Student: The target is a bacterial PqqD family protein, possibly a single domain of it.

Target sequence: MTVMAQVEGLDINEVQDGYVVYQPSQDRVHYLNTTAAVIFEYCDGLQSADEIIAQVASAFDVPAERQGEIRQCLDNLVREGLVAPKA

Starting minibinder, 92 residues: MSEEELKEEIAEVIEEELPGYIEAFAEVFKAFKSGEDDLDFDTALQEKKSELFRGARGKLLGSGLSEEAKELIEERPQVVVLVFKEIIEEQQ

In silico complex, binder last:
């Protein structure tokens, strides 16, 4: 079973409207809006991508036609090196 | 000195020496604050913010900031973005 976890070594700073995340390995800064920040928080190393999408969709009453946006956001977090799948 | 006092020093230098960066960050943050970005992760916008961050950091490390303020920037580089965000929010 593959679970999703925040990458280690990130410098995470909560701000009023999301997170500012510094990635030292690549000297990059990321700004996560409120929605991306919530999805990022669900990446606790204990839940699969499908479980995270379902929980976020339920918690925020995201209609079925917009749930693909949650998956796209999670995929982007992985692509940018902020979240990694773990076996 | 407290991190808050150091951030105030950094903000003063930004407002005096880097007004063009304030305008650039304002455009970047404006795109993030629109309702159209709520579930949207824009890689091009994230890259632009990182480029602005690195440029602004270089200017600040070469400025007349106190050594303690420069040490804060070196230890926690994202503080540069946080201070720009605070300046822009105060202008609204």
């Amino acid at each position: 079973m593959t679970v999703m976890a925040q990458v280690e070594g990130l410098d995470i700073n909560e701000v009023q409207d999301g997170y500012v995340v510094y990635q030292p390995s690549q000297d990059r800064v990321h700004y996560l809006n409120t929605t991306a920040a919530v999805i990022f928080e669900y990446c606790d190393g204990l839940q699969s991508a499908d479980e995270i999408i379902a929980q976020v969709a339920s918690a925020f009453d995201v209609p079925a036609e917009r749930q693909g946006e949650i998956r796209q956001c999670l995929d982007n977090l992985v692509r940018e090196g902020l979240v990694a799948p773990k076996a | 000195m407290s991190e808050e006092e150091l951030k105030e020093e950094i903000a003063e230098v930004i407002e005096e020496e880097l007004p063009g960066y304030i305008e650039a960050f304002a455009e970047v943050f404006k795109a993030f604050k629109s309702g159209e970005d709520d579930l949207d992760f824009d890689t091009a916008l994230q890259e632009k913010k990182s480029e602005l961050f690195r440029g602004a950091r270089g200017k600040l490390l070469g400025s007349g900031l106190s050594e303690e303020a420069k040490e804060l920037i070196e230890e926690r580089p994202q503080v540069v973005v946080l201070v720009f965000k605070e300046i822009i929010e105060e202008q609204q």

Where does the binder sit?

Tutor: It lies across the target's strands, around Y22 and D27 to L32, and reaches the neighbouring helices, including R66 to E80. The structures and effects on binding are a prediction model's plausible guesses, not measurements.

Student: What do D40N and F41Y do together in the first trial?

Tutor: Both are in a binder loop, where D40 grazes target N33 and F41 rests against target L32, N76 and E80. The pair is expected to enhance affinity and becomes the reference, the design to beat. Y41 keeps those contacts, reaches target C73 and L77, and hydrogen bonds to target H30, while N40 still grazes N33. The added hydroxyl may help, but neither mutation is tested alone.

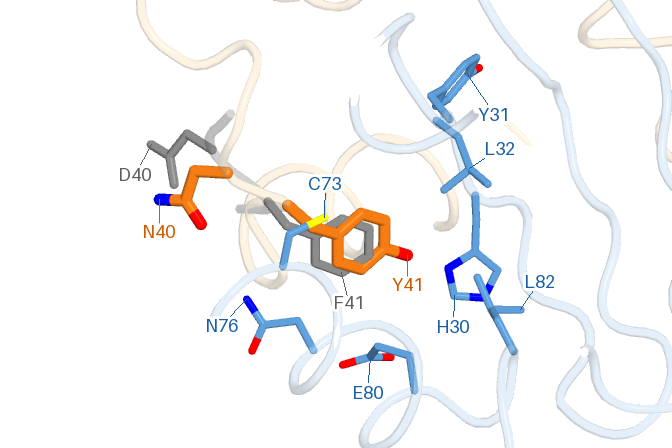
F41Y and D40N, with old side chains gray and new ones orange, are shown with target residues in blue, including H30, L32, N76 and E80. Each close-up shows one of several predicted models, with close polar atoms joined by dashes; the text counts only contacts that most of the models share.

Student: What about K49L?

Tutor: K49, in binder helix 3, leans on target Y31. The variant is a far better predicted binder, so the mutation joins the reference. Leucine contacts target V29 as well as Y31, and this nonpolar patch probably suits it better than a charged lysine.

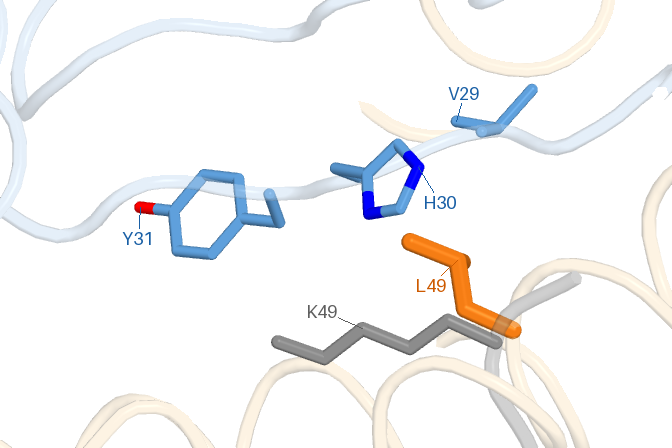
K49L is shown beside target V29, H30 and Y31.

Student: And S50P, next door?

Tutor: S50 hydrogen bonds to the backbone of target V29. Proline is predicted to weaken binding, so serine stays. P50 only brushes target R28 and V29, and binder Y41 loses its bond to target H30, though some contacts form elsewhere. Proline lacks the hydroxyl and may also distort the helix.

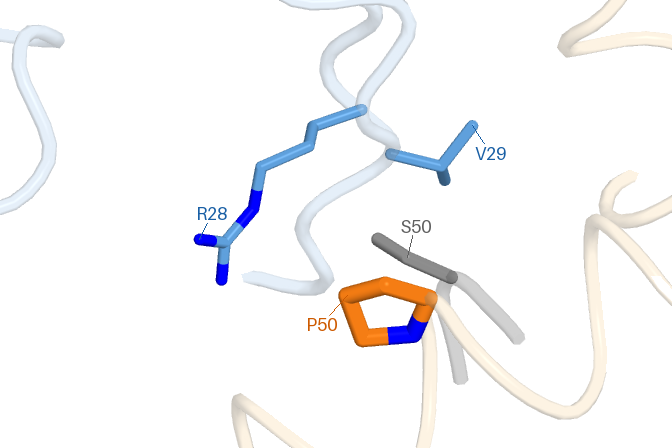
S50P is shown with target R28 and V29.

Student: How does F32Y fare?

Tutor: F32, in binder helix 2, lies against target Y31. Tyrosine is predicted to be tolerated, without a gain, and is not kept. It preserves that contact, and new ones from binder F29 to target Y31 and binder L49 to target H30 bring no evident benefit.

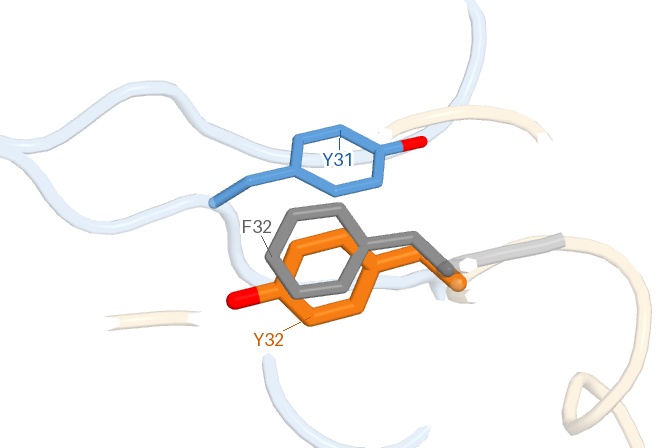
F32Y appears next to target Y31.

Student: What if L39I comes with R57L?

Tutor: Loop residue L39 touches target T35, R66 and E69, while R57 in helix 3 forms a salt bridge with target D27. Together the mutations are expected to reduce affinity, and both are dropped. I39 trades target R66 for V62 and I70, and L57 has no lasting contact. Either the altered branching or the lost bridge could be responsible.

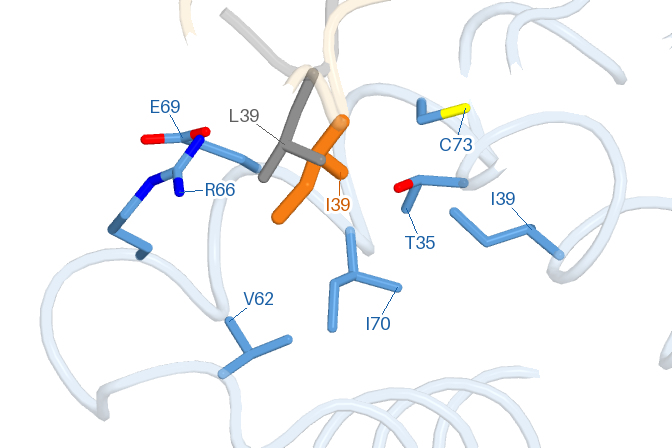
L39I is shown among target residues including T35, V62, R66, E69 and I70.

Student: What does Q46N do?

Tutor: Q46, in helix 3, contacts target H30 and hydrogen bonds to the backbone of target Y31. Asparagine is predicted to be advantageous and enters the reference. It keeps both interactions, while binder D38 gains a backbone hydrogen bond to target N33 and binder E47 loses its salt bridge with target R28. Perhaps the shorter amide fits the strand better, but the contacts do not settle it.

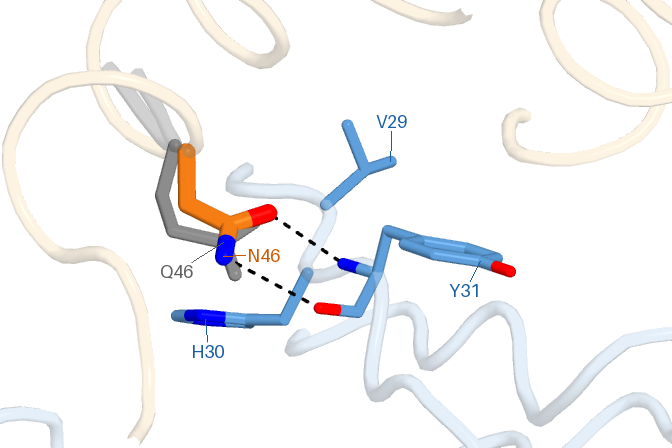
Q46N is drawn with target V29, H30 and Y31.

Student: And Q91L?

Tutor: Q91, at the end of helix 5, has no stable contact with the target. Predicted binding is essentially unchanged, and the reference stands. Leucine finds no partner either, which probably explains the indifference.

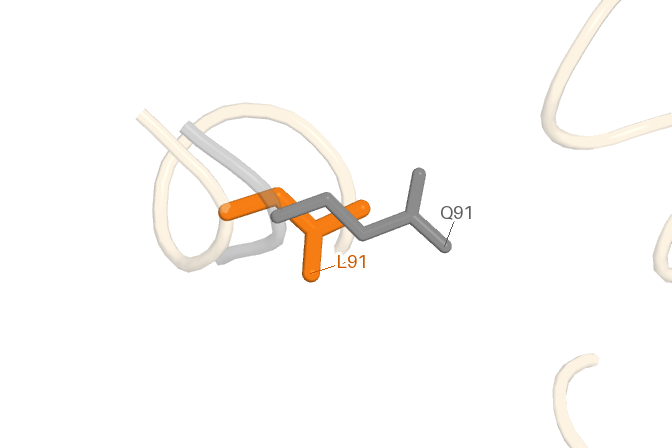
Q91L is shown with no target residue near enough to draw.

Student: What does F32Y do on the present reference?

Tutor: F32 still rests on target Y31. This time the mutation is predicted to be severely damaging and is rejected. The ring contact survives, but binder D38 loses its bond to target N33, while binder T43 and E47 pick up target E80 and R28, respectively. The two backgrounds differ only by Q46N, so the hydroxyl may conflict with the arrangement that N46 favors.

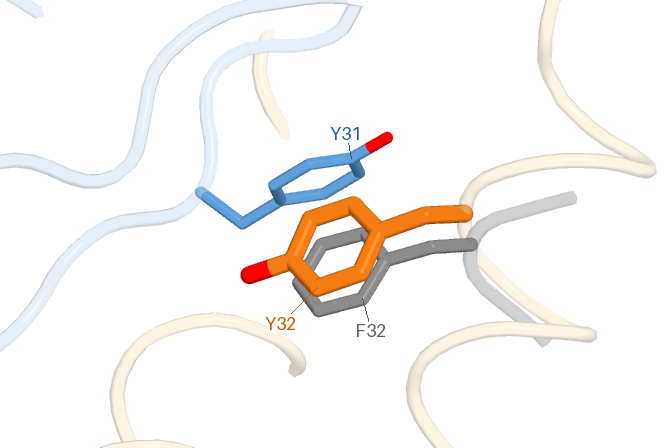
F32Y is drawn beside target Y31.

Student: What about reversing a charge with R57E?

Tutor: R57 pairs with target D27. Expected affinity stays about level, and arginine remains. E57 now sits near the like-charged D27, as does binder R54 near target R28. The bridge therefore seems dispensable, which casts some suspicion on L39I in the earlier pair.

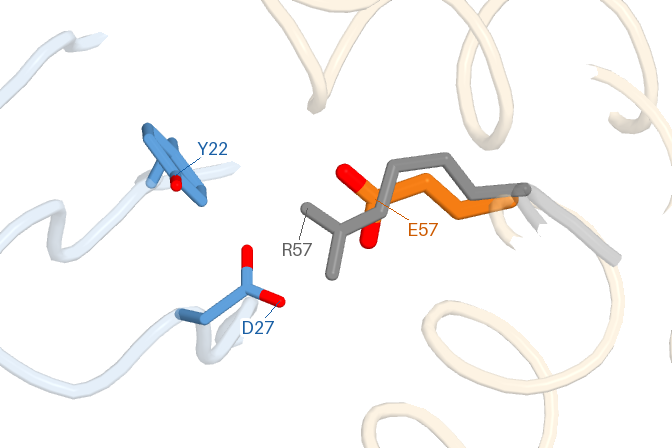
R57E is shown with target Y22 and D27.

Student: And D38E together with F53D?

Tutor: Loop residue D38 bonds through its backbone to target N33, and F53 in helix 3 covers target Y22, D27 and V29. The combination is predicted to be tolerated but is not carried forward. E38 adds a backbone bond to target T35, while D53 retains only target V29. A gain may offset a loss, or both may matter little.

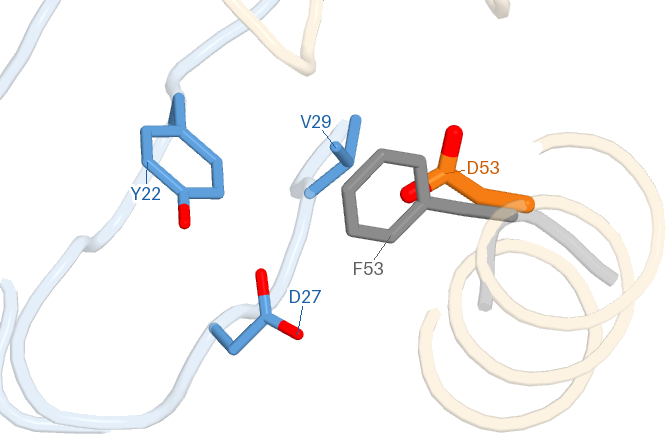
F53D appears with target Y22, D27 and V29.

Student: How does N46H compare?

Tutor: N46 engages target H30 and the Y31 backbone. Histidine makes a far poorer predicted binder, so asparagine stays. H46 keeps those interactions and also presses on target Y31, but binder L39 loses target V62 and binder N40 loses a hydrogen bond to target N76. The ring may displace the loop, consistent with asparagine also outdoing the larger glutamine.

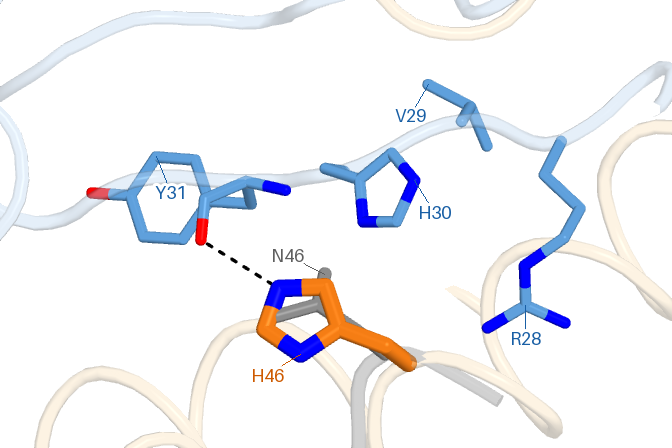
N46H is shown alongside target R28, V29, H30 and Y31.

Student: What happens with G35H?

Tutor: G35, in helix 2, only skims target N33. The mutation is expected to leave affinity much as it is, and is not adopted. Histidine hardly reaches N33 either, so its bulk seems to go unused.

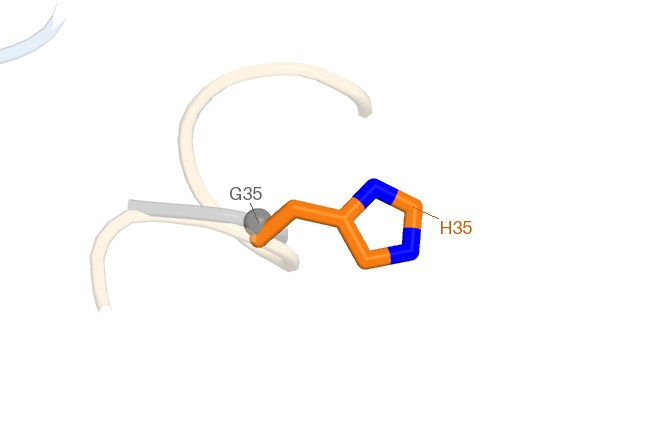
G35H appears with no target residue within drawing range.

Student: And G35L combined with Q78T?

Tutor: G35 has just that glancing contact, while Q78 in helix 5 hydrogen bonds to target D11 and touches target N13 and Y22. The pair is predicted to be neutral, leaving the reference in place. L35 makes a backbone bond to target N33, and T78 bonds to target D11 and N13 while contacting V20 and Y22. Threonine may fill glutamine's polar role, though its effect is not isolated.

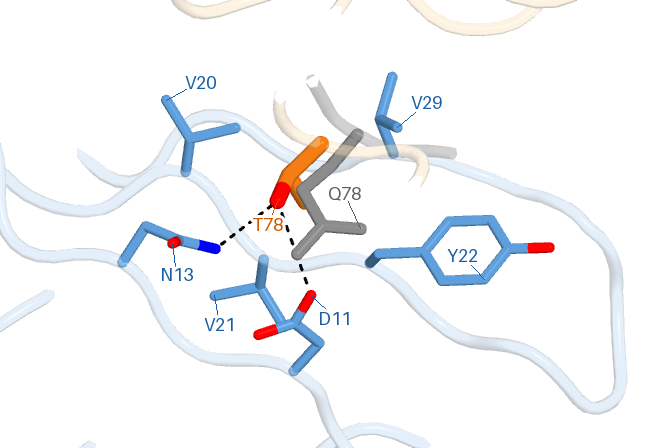
Q78T is drawn among target residues including D11, N13, V20 and Y22.

Student: What about P77L?

Tutor: P77, at the start of binder helix 5, sits against target Y22. Leucine is predicted to weaken binding and is discarded. It still meets Y22, but binder F53 loses contact with target D27, suggesting a shift in nearby packing.

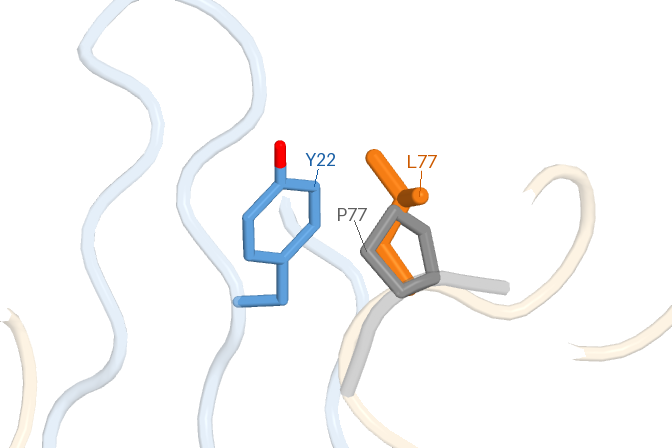
P77L is shown against target Y22.

Student: How does F32W do?

Tutor: F32's partner is target Y31. Tryptophan is expected to reduce affinity, so phenylalanine is retained. W32 reaches target L32 and N33 as well as Y31, so broader contact is no guarantee of improvement. Given the tyrosine trials, this reference seems to prefer a smaller, wholly nonpolar ring.

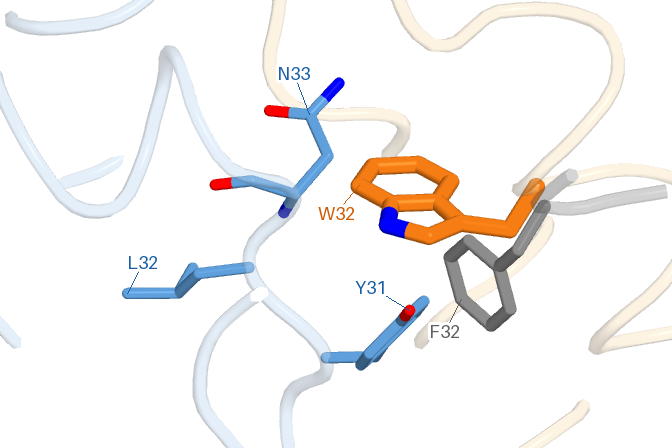
F32W is drawn with target Y31, L32 and N33.

Student: And P77V?

Tutor: This again replaces the proline resting on target Y22. The result is a poorer predicted binder, and proline stays. Valine keeps that contact, but binder N40 loses its bond to target N76 and binder F53 parts from target D27. Since both nonpolar replacements fall short, proline's rigid shape probably matters.

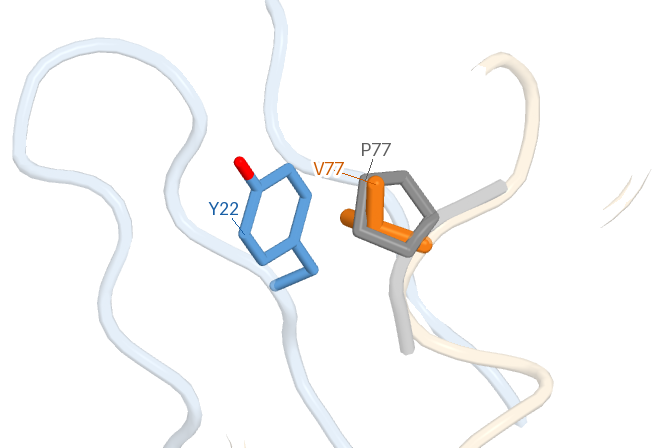
P77V appears beside target Y22.

Student: What does D37E do?

Tutor: D37, in the binder loop, has only marginal contact with target R66. Glutamate is predicted to neither strengthen nor weaken binding appreciably, and is not kept. It preserves the charge and still scarcely meets R66, so little seems to change.

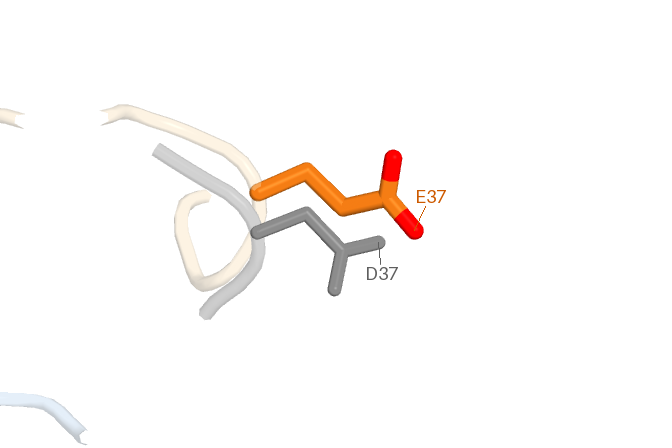
D37E is shown with no target residue close enough to include.

Student: Which design comes out best overall?

Tutor: The one carrying D40N, F41Y, Q46N and K49L, a far better predicted binder than the start, with a confidently modelled interface.

Its sequence: MSEEELKEEIAEVIEEELPGYIEAFAEVFKAFKSGEDDLNYDTALNEKLSELFRGARGKLLGSGLSEEAKELIEERPQVVVLVFKEIIEEQQ

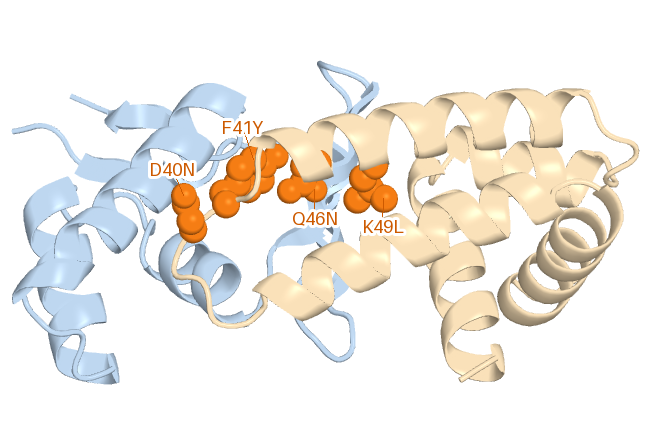
The whole complex shows the target in pale blue and the binder in pale orange, with side chains that differ from the start as orange spheres.

Student: So what does this target want from a binder?

Tutor: The predictions most clearly favor nonpolar leucine at binder position 49, against target V29, and a short amide at 46, beside target H30 and the Y31 backbone. They also favor binder N40 and Y41 as a pair, hydrogen bonding to target C73, N76 and H30. They support keeping binder S50 for its bond to the target V29 backbone, F32 on target Y31 and P77 on target Y22.

Binder positions 35, 37 and 91, and the charge at 57, look permissive for the mutations tried. The predictions argue against proline at 50, histidine at 46, leucine or valine at 77, L39I with R57L, and tyrosine or tryptophan at 32 once N46 is present.